The target is a DUF3077 domain-containing protein from Pseudomonadaceae.

Target sequence: MTGLDSDCKEALRYAIRNCPARTTGQLAAIDYAERAIRHGLNALSPLEQKTLALELGFWLTHYQRIQECSAPGPADVETAQTPALSPTSKID

Starting nanobody binder, numbered sequentially along the chain: DVQLVESGGGLVHPGGSLRLSCAASGRTDDIYLMGWFRQAPGKDREFVAAINFSSGRPYYADSVQGRFTISRDNDKNSVYLQMNSLKPEDTAVYYCAAYVSGYYYGSYDDKDYWGRGTQVTVSS

In silico complex, binder last:
Amino acid sequence: MTGLDSDCKEALRYAIRNCPARTTGQLAAIDYAERAIRHGLNALSPLEQKTLALELGFWLTHYQRIQECSAPGPADVETAQTPALSPTSKID
Amino acid sequence: DVQLVESGGGLVHPGGSLRLSCAASGRTDDIYLMGWFRQAPGKDREFVAAINFSSGRPYYADSVQGRFTISRDNDKNSVYLQMNSLKPEDTAVYYCAAYVSGYYYGSYDDKDYWGRGTQVTVSS
Repeated sequence: MTGLDSDCKEALRYAIRNCPARTTGQLAAIDYAERAIRHGLNALSPLEQKTLALELGFWLTHYQRIQECSAPGPADVETAQTPALSPTSKID
Repeated sequence: DVQLVESGGGLVHPGGSLRLSCAASGRTDDIYLMGWFRQAPGKDREFVAAINFSSGRPYYADSVQGRFTISRDNDKNSVYLQMNSLKPEDTAVYYCAAYVSGYYYGSYDDKDYWGRGTQVTVSS
């Protein structure tokens, strides 16, 4: 597997569009998400992946819930509801 | 530690231009992003523009897209914000900020560095 599937890419694009970028950490996470779209998650270090999940997890979770309204299947999502979000969400 | 010093703020009429500068000093080798946030009285701080120091990729808030241009000088560890077509809504204190990739330092909590800010006032 050499890249992200299209659902994962769309979730990342959604997060990029909707994150307000109120902190430099959120900005870094947006930049990480852009690299992951282009080159896959393996282009990110484990720390960068953690930052992406921490800062963008709220919007990734919200994307999953939108998809659940249009398709069957559960989504496993953990979120913190502040600008510095934490939980990892399913990306692929 | 990274220290950030802003300059270039001032008073300008609507439609005018200003150029902000921010110089980083100290332990600058691992700066990943530098950029600008602003805060108007009674409002939350908001993102303005940032640039990736490795790739040169710029990022802009929707409210400044097309009017502001961010650039970098890696040799001077500096970023510049060219602000054109200024509006009264752009009046704020502008803060330089840096994100440092901290894996080698062992602490993630110290990745954000901020300057003291420079006032930009757009008024008739």

All structures and binding changes described here are computed predictions, not measurements.

## Trial 1

With the starting binder as the parent, what do p.Leu33Ala and p.Asn52Lys do together?

Result: They are predicted to impair binding, so the parent stays. Its Leu33, in CDR1, rests against target Leu27 and Ala28, while its Asn52, in CDR2, hydrogen-bonds to target Asp31. The variant cannot be placed reliably on the target. Alanine may give up useful hydrophobic contact, but its effect cannot be separated from the lysine's.

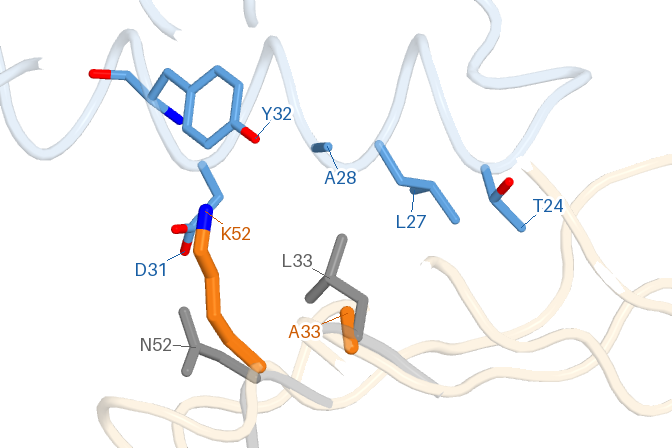
The edits p.Leu33Ala and p.Asn52Lys, overlaid on the parent's pose near target Leu27, Ala28 and Asp31, with old side chains gray, new ones orange and target residues blue. The close-ups each come from a single predicted structure, whose polar contacts are dashed; the text follows the consensus of the predictions, so the two can differ.

## Trial 2

How does p.Tyr99Phe, in CDR3, affect the binder?

Result: Predicted binding is essentially unchanged, and the edit is not kept. Both rings lie against target Thr24, Gly25 and Ala28. Phenylalanine lacks only tyrosine's hydroxyl, which suggests that this group adds little here.

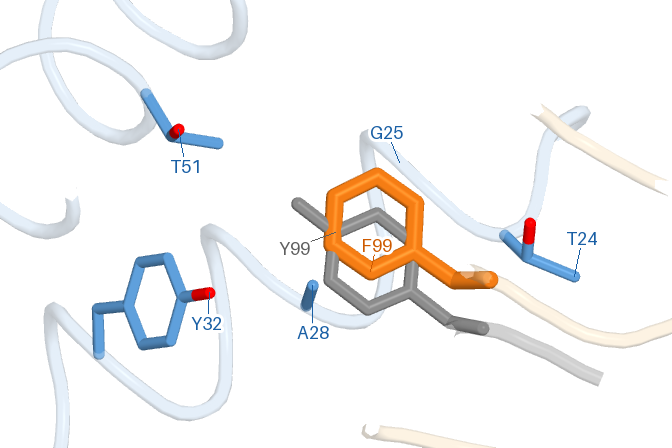
The edit p.Tyr99Phe beside target Thr24, Gly25 and Ala28.

## Trial 3

What follows from pairing p.Pro58Thr in CDR2 with p.Asp112Glu in CDR3?

Result: The pair is predicted to improve binding, and this variant becomes the parent. Binder position 58 has no consistent target contact with either residue. Binder Glu112 keeps the aspartate's hydrogen bond and packing with target Thr24 and, as the binder shifts, adds a hydrogen bond to the backbone of target Gly25. Glutamate's longer reach is a plausible cause, though neither edit is tested alone.

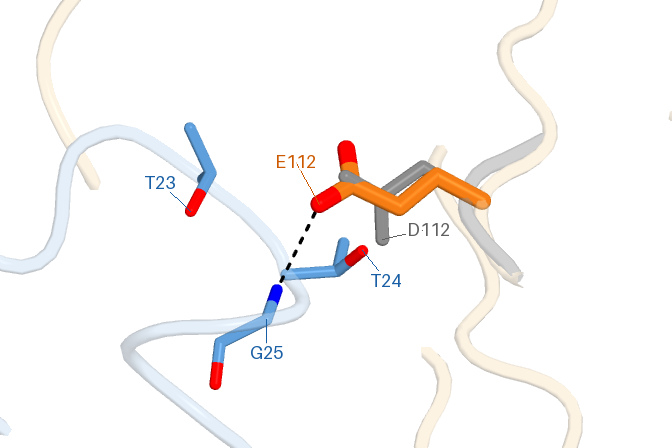
The edit p.Asp112Glu near target Thr23, Thr24 and Gly25, with the old binder overlaid on the new pose.

## Trial 4

How does the binder fare with two CDR3 edits, p.Tyr99His and p.Asp110Glu?

Result: Binding is predicted to improve, and both edits are carried forward. Binder His99 still sits against target Thr24 and Ala28, and its nitrogen-bearing ring suits this polar spot: the residue now hydrogen-bonds to Thr24, including its backbone. Binder Glu110 hydrogen-bonds to target Tyr32 and Thr51, where the shorter aspartate has no lasting contact. Together these bonds seem to outweigh a shift that draws the binder's framework Phe37 away from target Thr23 and Thr24.

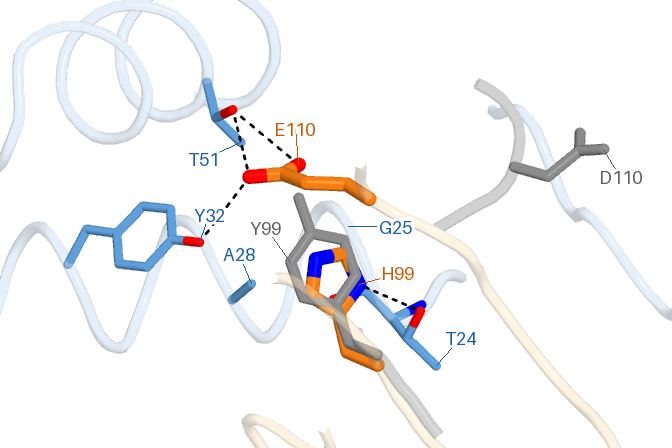
The edits p.Tyr99His and p.Asp110Glu with target Thr24, Ala28, Tyr32 and Thr51.

## Trial 5

What is the effect of p.Ala97Val, at the base of CDR3?

Result: This edit is predicted to impair binding severely and is dropped. Binder Ala97 only grazes target Thr24, whereas valine presses against it. The binder moves, and its framework Asp44 loses a salt bridge to target Arg22. There appears to be too little room for a branched side chain here.

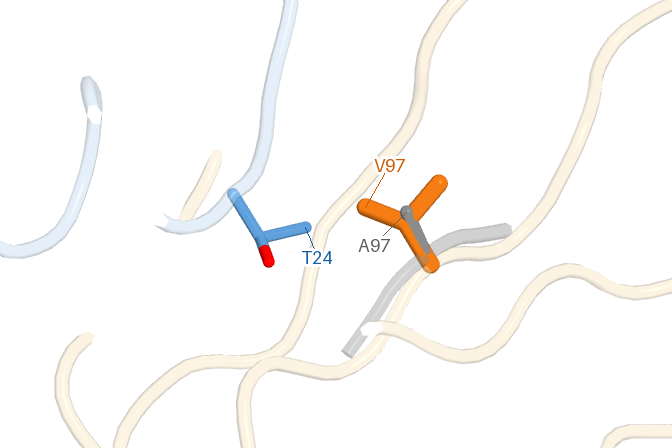
The edit p.Ala97Val next to target Thr24.

## Trial 6

What happens when p.Tyr59Lys in CDR2 accompanies p.Glu110Ala in CDR3?

Result: The combination is predicted to impair binding, and the parent stands. Binder Tyr59 covers target Ile30, Asp31 and Glu34 and hydrogen-bonds to Asp31. Lysine keeps the Ile30 contact and forms a salt bridge with Glu34, but lets go of Asp31. Binder Ala110 cannot hydrogen-bond to target Tyr32 and Thr51 as glutamate does, and binder His99 loses its bond to the target Thr24 backbone. The salt bridge and some added packing at target Arg22 and Thr23 apparently fail to compensate.

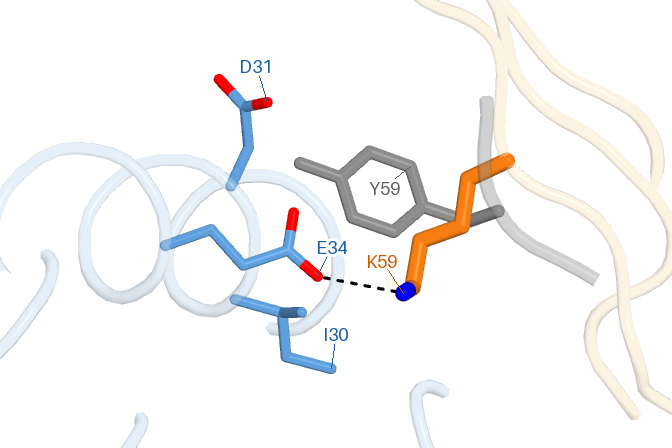
The edit p.Tyr59Lys with target Ile30, Asp31 and Glu34.

## Trial 7

How do p.Ala50Pro in CDR2 and p.Tyr113Asp in CDR3 compare with the parent?

Result: They are predicted to impair binding greatly, and neither is kept. Proline turns binder Ala50's faint contact with target Leu27 into closer packing, and binder Phe37 and Asp44 also gain contacts. Binder position 113 has no stable hold on the target before or after. The contacts do not explain the result; proline's backbone constraint or the loss of the tyrosine ring might disturb the nanobody itself.

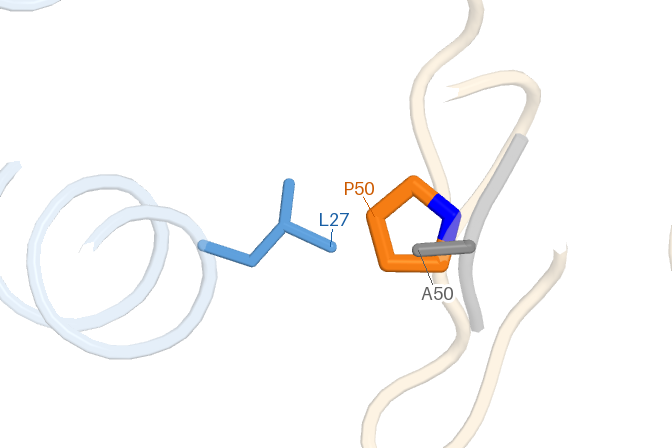
The edit p.Ala50Pro beside target Leu27.

## Trial 8

What comes of combining p.Tyr32Gln in CDR1 with p.His99Glu in CDR3?

Result: Predicted binding is sharply impaired, so the parent remains. Binder Tyr32 lies against target Ala28, Asp31 and Tyr32 and hydrogen-bonds to target Asp31 and Arg35, while binder His99 holds target Thr24. No trustworthy arrangement emerges for the variant. Removing two well-connected rings is a likely cause, but the share of each is unknown.

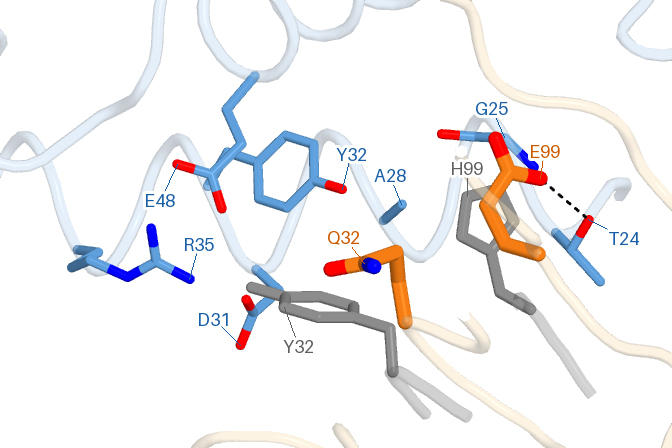
The edits p.Tyr32Gln and p.His99Glu with target Thr24, Ala28, Asp31 and Arg35.

## Trial 9

How does the binder respond to p.Tyr32Ala in CDR1 plus p.Tyr108Asp in CDR3?

Result: A large impairment of binding is predicted, and both edits are discarded. Binder Ala32 merely brushes target Tyr32 and has no hydroxyl to offer target Asp31 and Arg35. Binder Asp108 gives up the tyrosine's contact with target Leu47. In the altered pose, binder Leu33 slides from target Leu27 to Asp31, a poorer match for a hydrophobic side chain. The losses at binder position 32 look the more serious, though this pair cannot prove it.

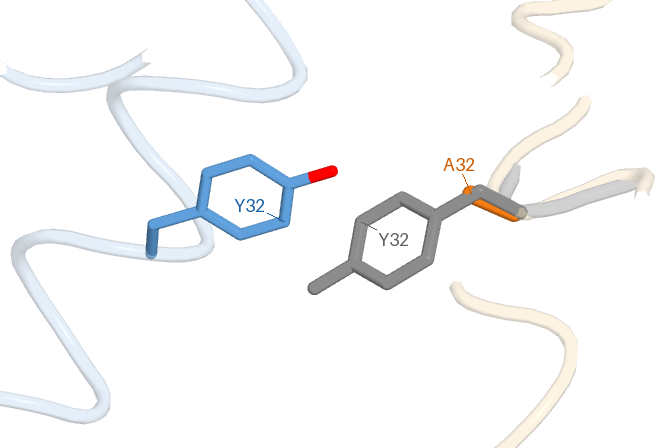
The edit p.Tyr32Ala near target Tyr32, with the old binder overlaid on the new pose.

## Trial 10

What do p.Tyr32Thr in CDR1 and p.Ala50Ser in CDR2 change?

Result: They are predicted to impair binding heavily, leaving the parent in place. Binder Ser50, like alanine, scarcely meets target Leu27. Binder Thr32 retains only a glancing contact with target Tyr32, presumably because its hydroxyl sits on too short a side chain to reach target Asp31 and Arg35. The binder also repositions: its Tyr108 gains a hydrogen bond to target Thr51, but its His99 loses the bond to the target Thr24 backbone, and its Glu110 approaches the similarly charged target Glu55.

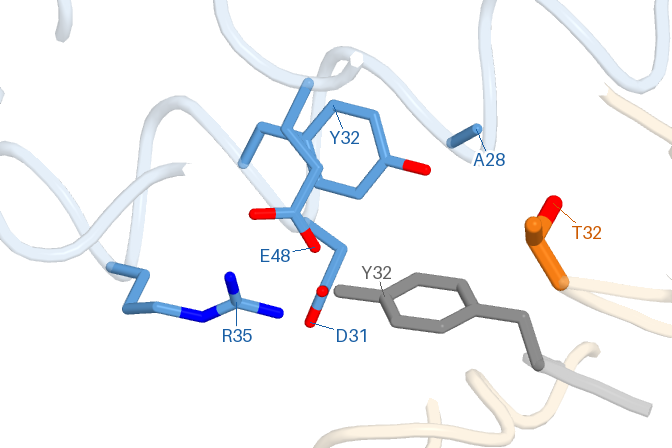
The edit p.Tyr32Thr with target Ala28, Asp31, Tyr32 and Arg35.

## Trial 11

What is the outcome of p.Tyr32Glu together with p.His99Val?

Result: Binding is predicted to be strongly impaired, and the variant is set aside. Its placement is too uncertain to show new contacts. Valine's side chain cannot make the hydrogen bonds that binder His99 forms with target Thr24, and glutamate at binder position 32 could be repelled by target Asp31. Either or both may be responsible.

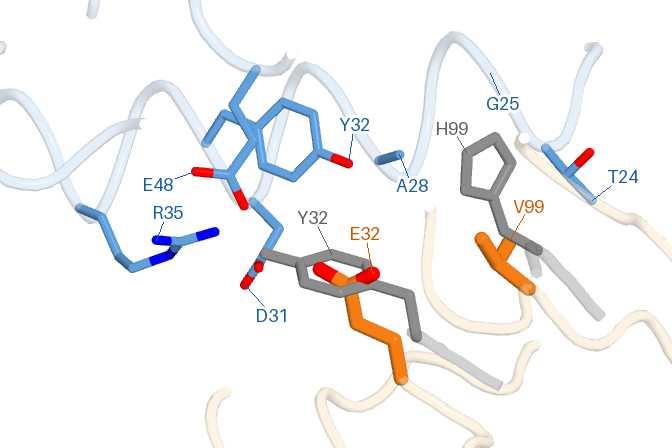
The edits p.Tyr32Glu and p.His99Val with target Thr24, Ala28, Asp31 and Arg35.

## Trial 12

Where do p.Tyr59Trp in CDR2 and p.Ala98Val in CDR3 leave the binder?

Result: The two edits are predicted to impair binding and are not adopted. Binder Trp59 still touches target Asp31, but hydrogen-bonds to target Glu34 instead and loses contact with target Ile30. Binder position 98 only skims target Thr24 with either residue. Tyrosine may fit this stretch of helix better than the bulkier tryptophan, although an effect of the valine cannot be excluded.

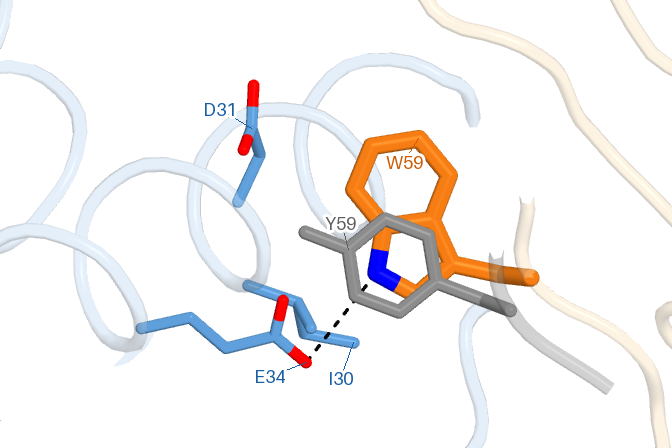
The edit p.Tyr59Trp beside target Ile30, Asp31 and Glu34.

## Trial 13

What does p.Asp109Ser do in CDR3?

Result: It leaves predicted binding about the same, and the parent is retained. Neither aspartate nor serine at binder position 109 engages the target consistently, so this negative charge seems to matter little.

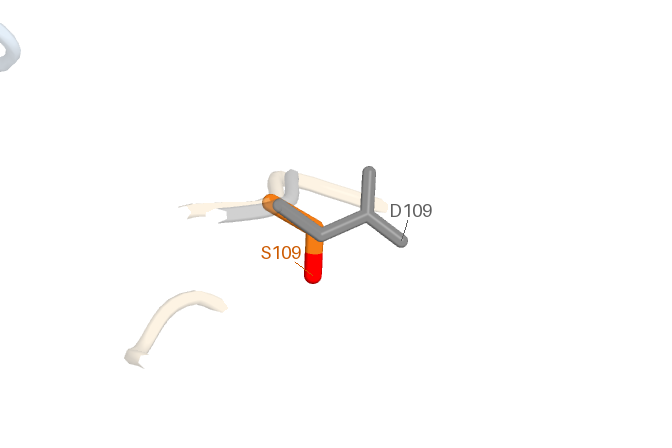
The edit p.Asp109Ser, with no target residue close enough to be drawn.

## Trial 14

How does p.Tyr108Met, also in CDR3, turn out?

Result: No appreciable change in binding is predicted, and the edit is not taken up. Methionine touches target Leu47 more lightly than tyrosine does. As the pose adjusts, binder Glu110 settles against that leucine and binder Tyr32 loses contact with target Ala28. The aromatic ring at binder position 108 appears dispensable.

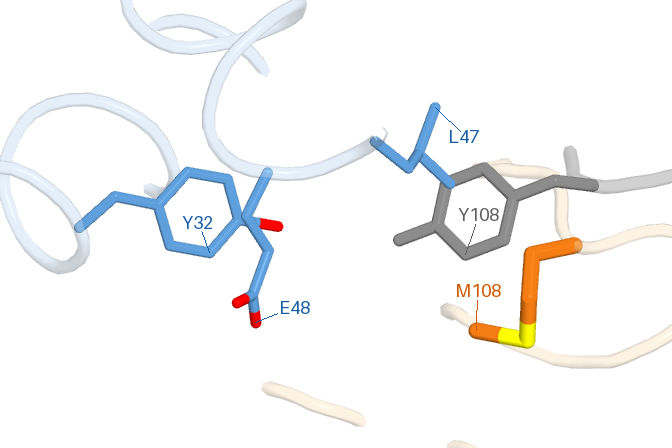
The edit p.Tyr108Met with target Tyr32, Leu47 and Glu48.

## Trial 15

What is the effect of p.Asn52Ile in CDR2?

Result: The edit is predicted to improve binding, giving a new parent. Binder Asn52 both touches and hydrogen-bonds to target Asp31; isoleucine keeps only the packing, and the pose changes. The contacts alone do not explain the gain. Perhaps the bond is expendable because binder Tyr32 and Tyr59 also hydrogen-bond to that aspartate, and a nonpolar side chain fits well beside them.

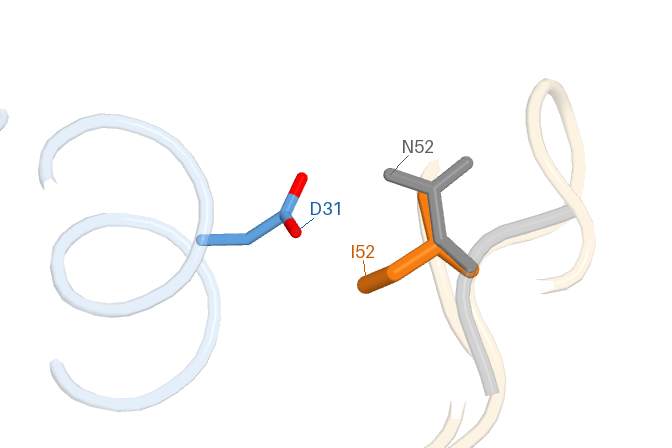
The edit p.Asn52Ile next to target Asp31.

## Trial 16

What happens with p.Leu33Trp in CDR1 and p.Arg57Tyr in CDR2?

Result: Together they are predicted to impair binding drastically, and both are rejected. In the parent, binder Leu33 nestles against target Leu27 and Ala28, and binder Arg57 lies against target Arg38 despite their shared positive charge. The variant has no dependable pose. Tyrosine would remove that repulsion, so tryptophan's bulk is a reasonable suspect, but neither edit is isolated.

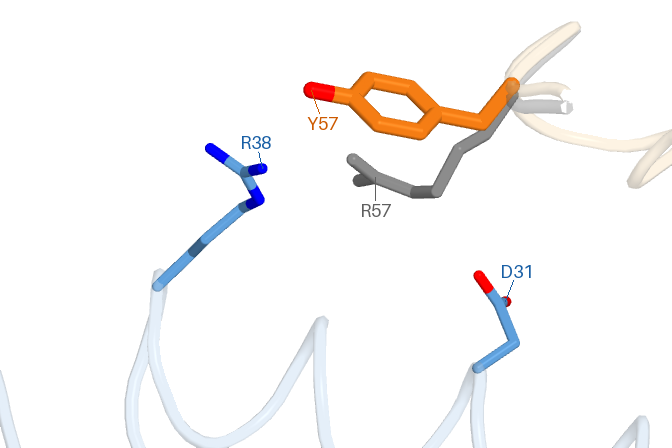
The edit p.Arg57Tyr, overlaid on the parent's pose near target Asp31 and Arg38.

## Trial 17

How do the neighbouring CDR3 edits p.Tyr108Glu and p.Asp109Ser perform?

Result: Predicted binding holds roughly level, so the parent stays. Binder Glu108 rests against target Leu47 as the tyrosine does, and binder Ser109 just reaches the same leucine. The pair preserves the loop's net charge, and this part of the interface seems tolerant.

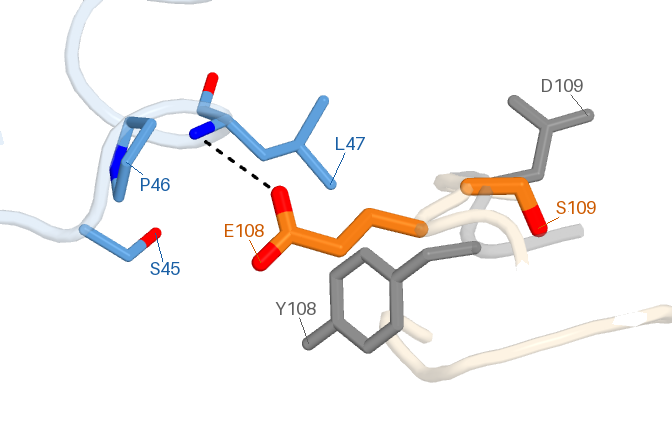
The edits p.Tyr108Glu and p.Asp109Ser with target Ser45, Pro46 and Leu47.

## Trial 18

What does p.Tyr108Glu do on its own?

Result: Binding is predicted to be much the same, and the edit is not carried forward. Here binder Glu108 makes no persistent contact with the target. Giving up the tyrosine's contact with target Leu47 at no evident cost suggests that it contributes little, in line with the methionine variant.

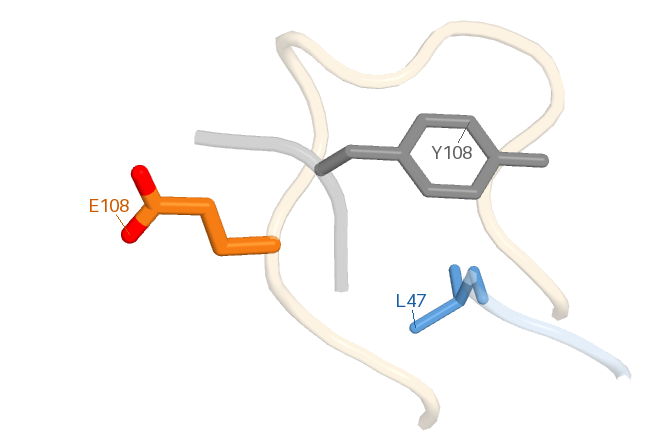
The edit p.Tyr108Glu near target Leu47.

## Trial 19

What follows from two CDR2 edits, p.Ile52Glu and p.Tyr59Phe?

Result: They are predicted to impair binding, and the parent is kept. Binder Glu52 leaves target Asp31 and hydrogen-bonds to target Tyr32, close to the negative charge of target Glu48. Binder Phe59 touches target Leu27 and Asp31 but lacks the hydroxyl that bonds to the aspartate. With the binder displaced, its own Tyr32 abandons target Ala28 and Asp31 for Leu47 and Thr51. Adding an acid while removing a hydrogen-bond donor plausibly unsettles the grip on target Asp31.

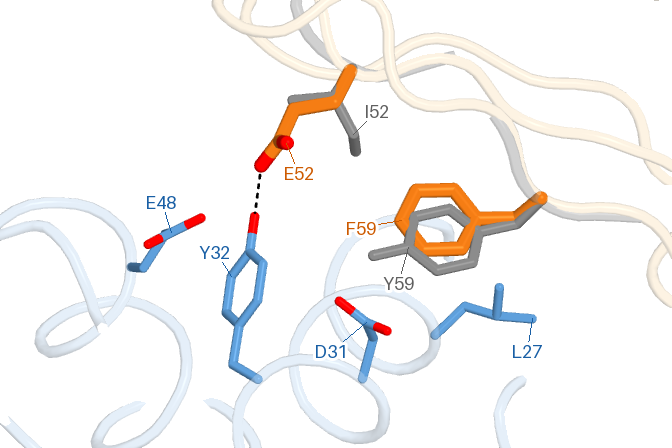
The edits p.Ile52Glu and p.Tyr59Phe near target Leu27, Asp31, Tyr32 and Glu48, with the old binder overlaid on the new pose.

## What the predictions favor

The best design comes from trial 15 and carries p.Asn52Ile, p.Pro58Thr, p.Tyr99His, p.Asp110Glu and p.Asp112Glu. Together these edits are predicted to improve binding greatly over the start, and the interface is modelled with confidence.

Final sequence: DVQLVESGGGLVHPGGSLRLSCAASGRTDDIYLMGWFRQAPGKDREFVAAIIFSSGRTYYADSVQGRFTISRDNDKNSVYLQMNSLKPEDTAVYYCAAHVSGYYYGSYDEKEYWGRGTQVTVSS

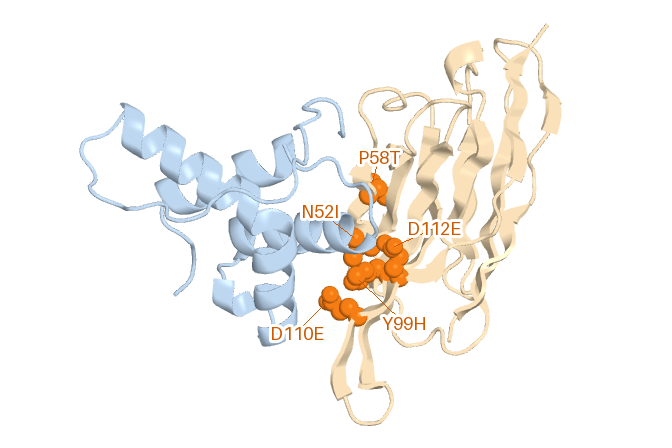
The whole final complex, with the target pale blue, the binder pale orange and side chains that differ from the start as orange spheres.

The predictions favor a binder that grips the target helix running from Thr24 to Arg38. Around target Asp31, they favor tyrosines at binder positions 32 and 59, each supplying a ring for packing and a hydroxyl for hydrogen bonding, with nonpolar isoleucine at 52. Target Leu27 is met by the binder's hydrophobic Leu33, Phe37 and Phe47, although the phenylalanines are never varied. In CDR3, the preference is for polar side chains with enough reach: binder His99 and Glu112 at target Thr24, and binder Glu110 at target Tyr32 and Thr51. The gains at these three positions all come from paired edits. Binder positions 108 and 109 appear permissive.

The clearest single thing to avoid is valine's extra bulk at binder position 97. Paired edits also argue against replacing binder Tyr32 or Tyr59, making Leu33 much smaller or larger, putting a charge at 52, or combining proline at 50 with aspartate at 113.